The target is an ACT domain-containing protein from Peptoniphilus.

Target sequence: MKAVINIVGKDKVGIVHKSTGLLVKYGINIVDINQTIIDGYFNMIMIVDISKMSGSFDDLIHDYGKLEREIEVKIKVMHEDIFNAMHII

Starting binder sequence: SILDEIKNNPKNLIVSFLFKVKGVEYEMELYMFKVEKDGKKYLKQLFVKTDKDGNKDVEAELYDYKTLKLVEKVIAYIDKDGNTTEEVEQ

Modelled complex:
């Protein structure tokens, strides 16, 4: 069971550290991580394995929502089921 | 069009990965690029899901460049031959 975490914002120190720290809190392993800078915007995609996470996916979403506001970035968290059930396809 | 944005801007592709859902394999692609319209700047992201037959389901999101507030969301279906249907959600 996987999720996708997308982070977009200005290139700020510590974005990677803080965002991956939340994954450690829940015992979530990173399957793949990609980052780039496009026209001064930092973009990161993390594919993570949530099959053995502690806590709930809703708690993870809540924590990323707090982080989004704290460091002024846009964070999108997408559960594998979204890819199935919605027409995001 | 969304198909033109995919076809004409291959370097805007940030990441591609394969995933399986109930044994069915899909390719996911994320595109990101700046858009200027009427003197305003936006950041656009495309989330593209392609099935094995080449049909695409796309979520296109347009953000205000400075604030990152969502301005517009478009859902598109593009069949293997390039025929497109689009629906604006905002």
């Amino acid at each position: 069971m996987k999720a996708v975490i997308n982070i977009v914002g200005k290139d700020k120190v510590g974005i990677v550290h803080k965002s991956t720290g939340l994954l450690v809190k829940y015992g979530i392993n990173i399957v793949d991580i990609n980052q780039t800078i496009i026209d001064g915007y930092f973009n990161m995609i993390m594919i993570v394995d949530i099959s053995k996470m502690s806590g709930s996916f809703d708690d993870l979403i809540h924590d990323y929502g707090k982080l989004e506001r704290e460091i002024e970035v846009k964070i999108k968290v997408m559960h594998e089921d979204i890819f199935n059930a919605m027409h995001i396809i | 069009s969304i198909l033109d944005e995919i076809k004409n801007n291959p370097k805007n592709l940030i990441v591609s990965f394969l995933f399986k859902v109930k044994g069915v394999e899909y390719e996911m692609e994320l595109y990101m690029f700046k858009v200027e319209k009427d003197g305003k700047k936006y950041l656009k992201q495309l989330f593209v899901k392609t099935d094995k037959d080449g049909n695409k389901d796309v979520e296109a999101e347009l953000y205000d460049y400075k604030t990152l507030k969502l301005v517009e969301k478009v859902i598109a279906y593009i069949d293997k031959d390039g025929n497109t249907t689009e629906e604006v959600e905002q």

All structures and binding changes here are computed predictions, not measurements.

Trial 1 is K44L/E61K. Binding-wise, the variant is predicted to be impaired, so the starting design remains the incumbent. Binder K44 has no steady target contact, but E61 forms a salt bridge with target K76. No reliable pose emerges, perhaps because the new lysine repels K76.

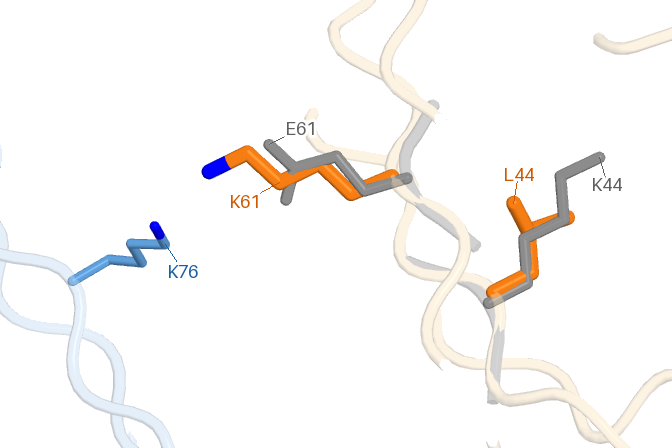
E61K and K44L with target K76; old side chains are gray, new ones orange and target residues blue. In every panel, a dashed line is a polar contact in that particular model; the text goes by what most predictions agree on, which may be fewer bonds.

For E59W/E61D/Y65W, in trial 2, predicted affinity rises, and the variant becomes the incumbent. Binder position 59, previously without a steady partner, now rests against target M86, and D61 preserves the bridge to target K76. W65 trades hydrogen bonds to target D39 for packing and keeps its hold on Y41, while binder K34 loses its bridge to D39. The added nonpolar contact may outweigh these polar losses.

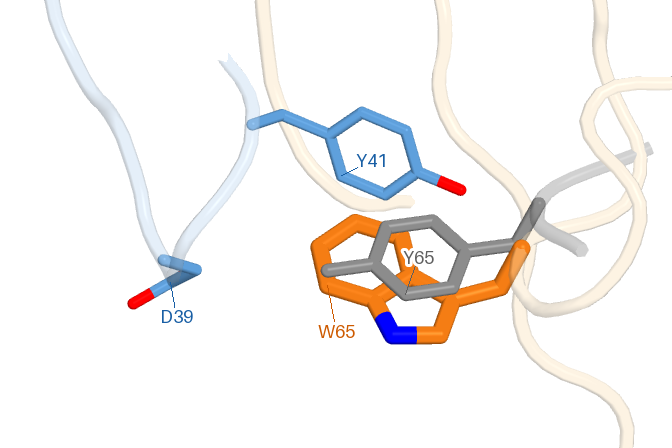
Y65W with target D39 and Y41.

In trial 3, K34R/L68R is expected to lower affinity sharply. Binder K34 only grazes target D39, whereas loop residue L68 lies against target V8, Y41 and K74. The variant has no dependable pose; an arginine probably suits this partly nonpolar, partly positive patch poorly.

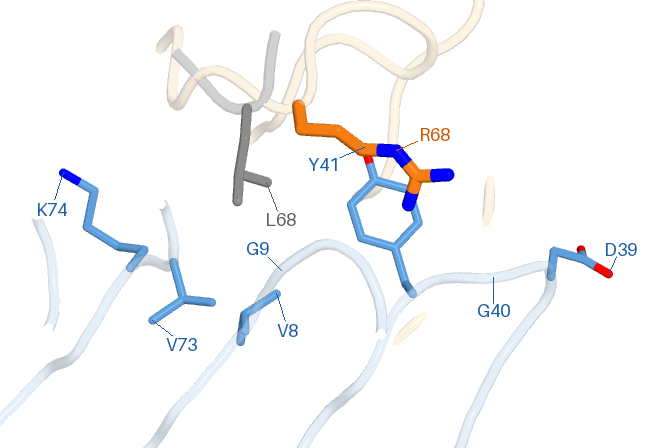
L68R with target V8, Y41, K74 and neighboring residues.

Trial 4 introduces V21E/F47K/W65A, and the binder's modelled hold becomes much looser. In the incumbent, V21 touches target E80 and N84, F47 covers target I45 and M78, and W65 meets target D39 and Y41. Charging the first two and truncating the third plausibly dismantles this packing, though the variant's placement is uncertain.

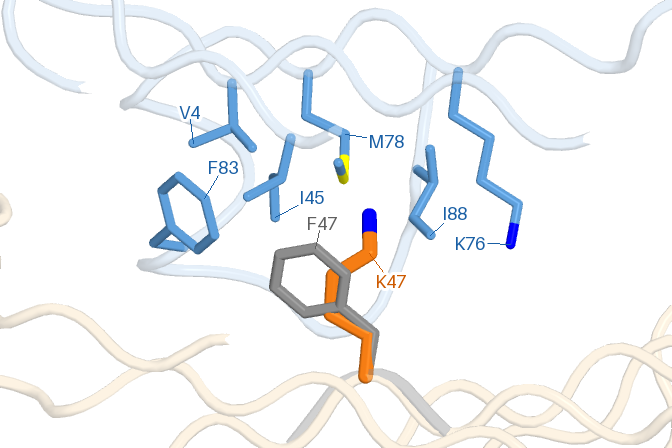
F47K, laid onto the incumbent's pose, with target I45, M78 and nearby residues.

With V15L/L43D, in trial 5, the binder is predicted to bind far less tightly. Its V15, on strand 1, contacts target N34 and I45, and its L43, on strand 3, contacts target Y41. No trustworthy pose results. Leucine may crowd the first site, and aspartate offers little to an aromatic ring at the second.

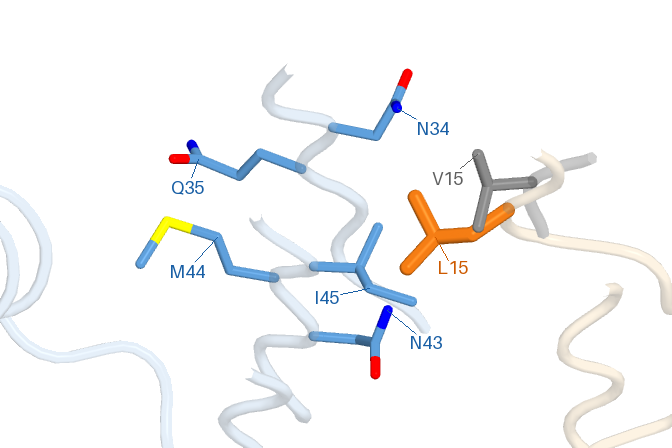
V15L, overlaid on the incumbent's pose, with target N34, I45 and their neighbors.

In computed complexes, trial 6's Y26F/Q45E binds more favorably than the incumbent and replaces it. Binder position 26 exchanges a hydrogen bond to target N84 for packing against F83. On strand 3, E45 keeps the glutamine's hydrogen bonds to target N6 and N43 and turns the one to K76 into a salt bridge. Either the aromatic contact or the extra charge pairing could account for the gain.

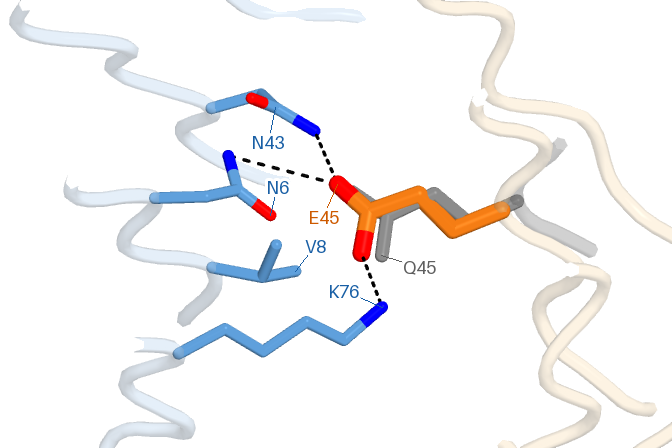
Q45E with target N6, V8, N43 and K76.

Trial 7 is I75L/E87K. Predicted binding improves, and both substitutions are carried forward. Binder position 75 moves from target M86 to I88 and I89, and position 87, formerly unengaged, now lies against I89. Binder D57 and W59 also shift from M86 to I88, while K49 gains a hydrogen bond to the backbone of target A85. The benefit seems to come from a better seat for the target's C-terminal tail.

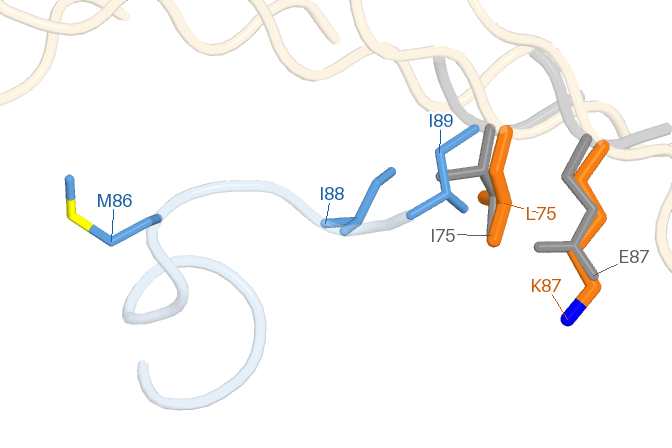
I75L and E87K with target M86, I88 and I89.

For A76F/T85W, in trial 8, computed affinity falls. Binder A76 only brushes target I88 and I89, and F76 makes no steady contact. W85 barely reaches I89, against which the threonine packs. Binder D57 and W59 also lose their packing on target I88, suggesting that the added bulk displaces the tail.

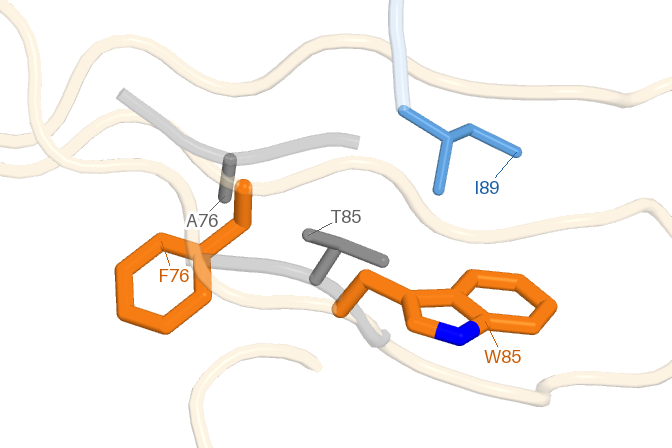
T85W and A76F with target I89.

In trial 9, F19W/L75W is expected to lower affinity. Binder W19 retains the phenylalanine's contacts with target K2, V4 and E80 and adds I47. W75, however, loses target I88 and I89, and binder T85 and K87 let go of I89. The loosened tail is the likelier cause, though the substitutions are not tested separately.

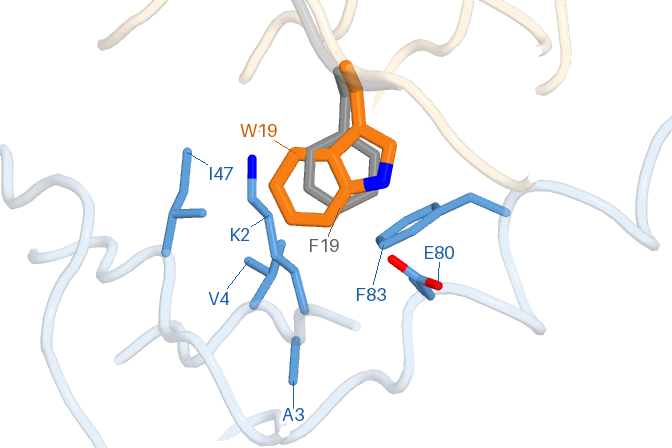
F19W with target K2, V4, I47, E80 and surrounding residues.

Trial 10 introduces D57F/D61E, and the predicted hold loosens. Binder D57 hydrogen-bonds to the backbone of target I88, which a phenylalanine side chain cannot do; F57 settles against M86 and H87 instead. E61 still pairs with target K76, but binder E45 and K49 lose hydrogen bonds to target N6 and A85. The new packing apparently fails to repay these losses.

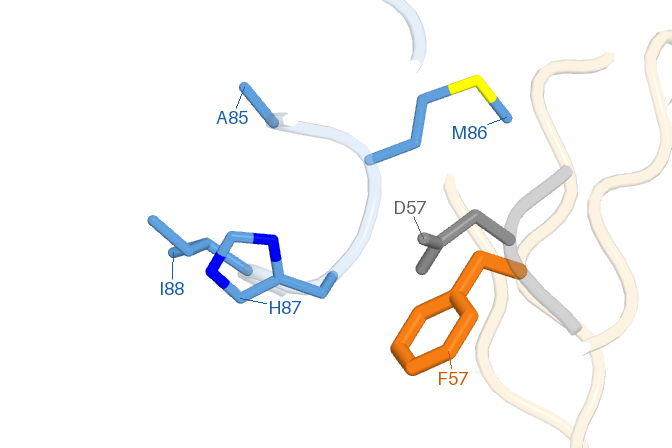
D57F with target A85, M86, H87 and I88.

With W59E/K87E, in trial 11, the modelled binder binds much less tightly. Its W59 lies against target I82, F83 and I88, whereas E59 turns to target K76, which binder E45 no longer bridges. E87 gives up target I89. The acids seem to sacrifice nonpolar packing merely to swap one salt bridge for another.

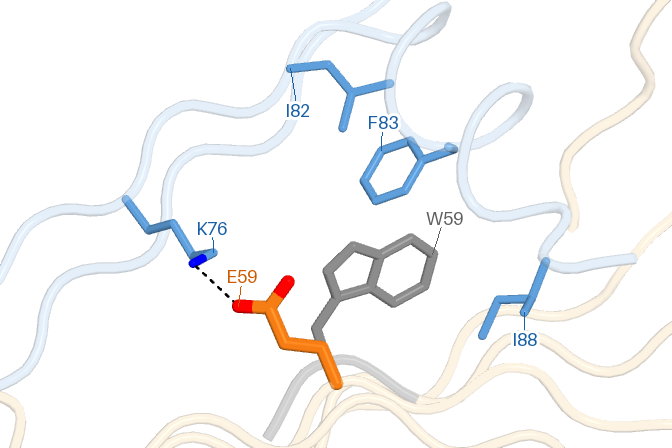
W59E with target K76, I82, F83 and I88.

In models of the complex, trial 12's D61N/K66R binds far less favorably than the incumbent. Binder position 66 scarcely touches target Y41 as either residue. Neutral N61 loses the salt bridge and hardly reaches target K76, which points to the charge at 61 being important. Binder E45 also loses its hydrogen bond to target N6.

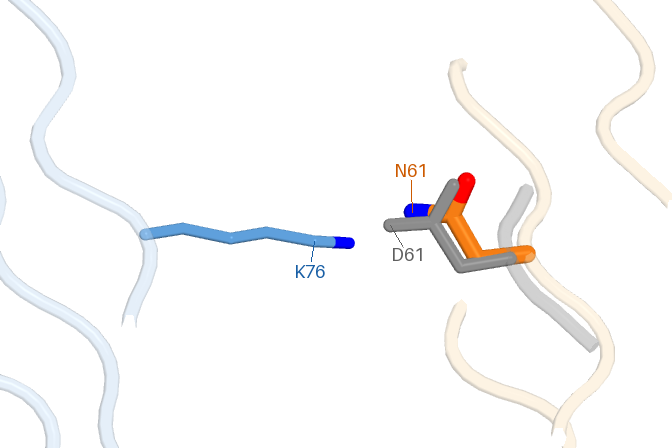
D61N with target K76.

Trial 13 is V15F/F19Y/E45H. Binding-wise, the variant is predicted to be severely impaired, and no reliable pose is found. Phenylalanine may be too large where binder V15 meets target N34 and I45, and tyrosine adds a hydroxyl near target V4. Histidine lacks the charge that pairs binder E45 with target K76. Any of these could be responsible.

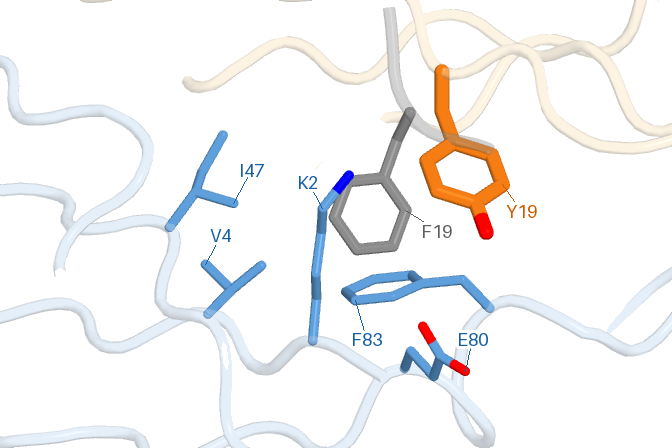
F19Y, placed on the incumbent's pose, with target K2, V4, I47, E80 and F83.

For L68Y/K87D, in trial 14, predicted affinity falls steeply. Binder Y68 leaves target V8 but keeps Y41, reaches G9 and V73, and hydrogen-bonds to the backbone of K10. D87 loses target I89, and binder D57 and W59 slip from target I88 back to M86. As in trial 11, an acid at 87 accompanies lost contact with the tail, which may outweigh the tyrosine's gains.

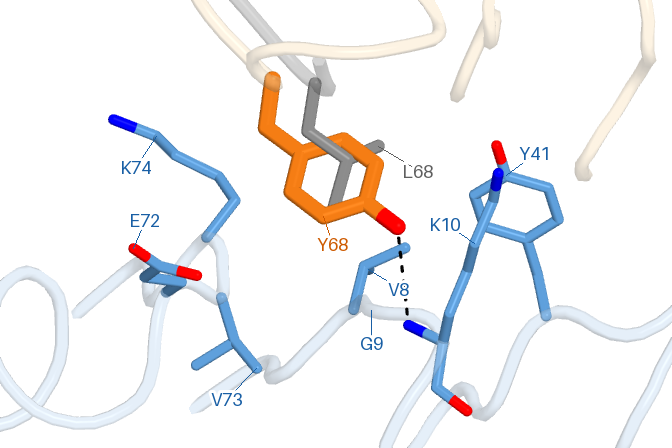
L68Y with target V8, G9, K10, Y41, V73 and adjacent residues.

In trial 15, I14V/K34A/K69R is expected to leave affinity about intact, and the incumbent stays. The shorter binder V14 keeps target N43 but loses T36 and I38, evidently at little net cost. Binder position 34 only skims target D39 either way, and position 69 has no steady contact.

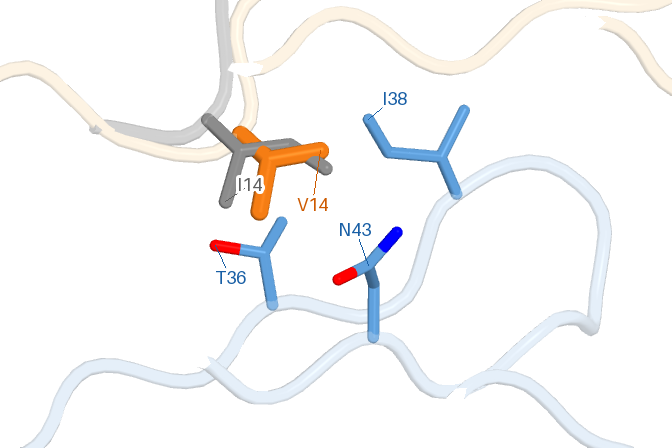
I14V with target T36, I38 and N43.

Trial 16 introduces F47Q/L68I, and the computed hold becomes far looser, with no dependable pose. Binder F47 lies across target N6, I45 and M78, where glutamine would supply less nonpolar surface. Isoleucine, branching closer to the backbone, may also fit target V8 and Y41 less well than binder L68 does.

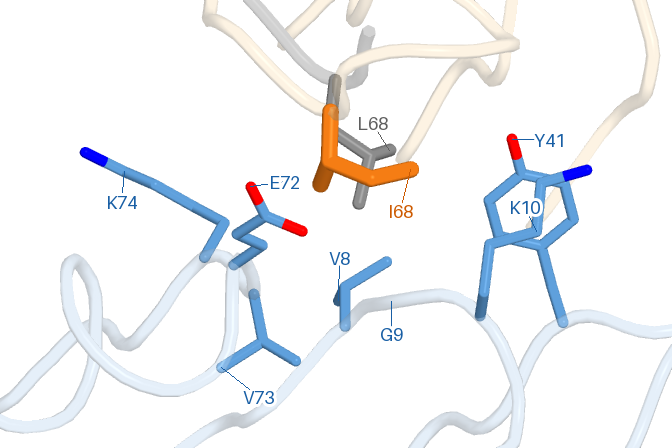
L68I with target V8, Y41 and nearby residues.

The best design is that of trial 7, carrying Y26F/Q45E/E59W/E61D/Y65W/I75L/E87K. It has a confidently modelled interface and is predicted to bind far better than the start.

Final binder sequence: SILDEIKNNPKNLIVSFLFKVKGVEFEMELYMFKVEKDGKKYLKELFVKTDKDGNKDVWADLYDWKTLKLVEKVLAYIDKDGNTTEKVEQ

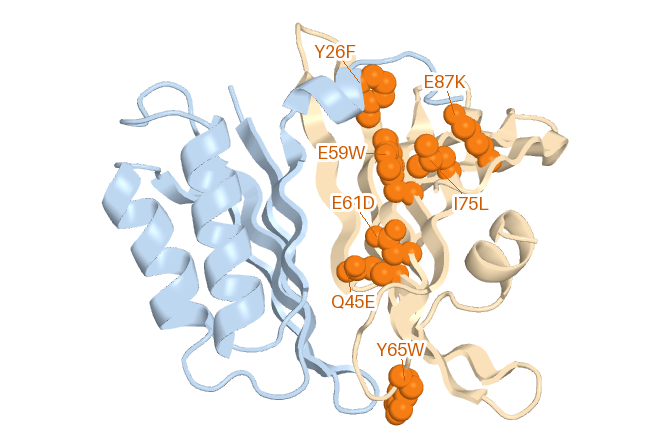
The final complex, with the target pale blue, the binder pale orange and side chains that differ from the start as orange spheres.

The predictions favor a largely nonpolar binder sheet with well-placed acids, though every trial combines substitutions, so individual preferences are inferences. Binder V15, F17, F19, L30 and F47 cover the target's strands around V4, I45, I47 and M78. Binder E45 and D61 pair with target K76, with E45 also hydrogen-bonding to N6 and N43. In the binder's loop, W65 and L68 contact target Y41. The target's C-terminal stretch, from I82 to I89, is best served by tryptophan at binder position 59, leucine at 75, lysine at 87 and a hydrogen-bonding aspartate at 57.

The models disfavor losing the negative charge at binder position 61, placing polar residues at 47 or acids at 59 and 87, and replacing L68. Extra bulk at 15, 75, 76 or 85 also appears only in variants predicted to bind less well, whereas modest changes at 14, 34 and 69 seem tolerated.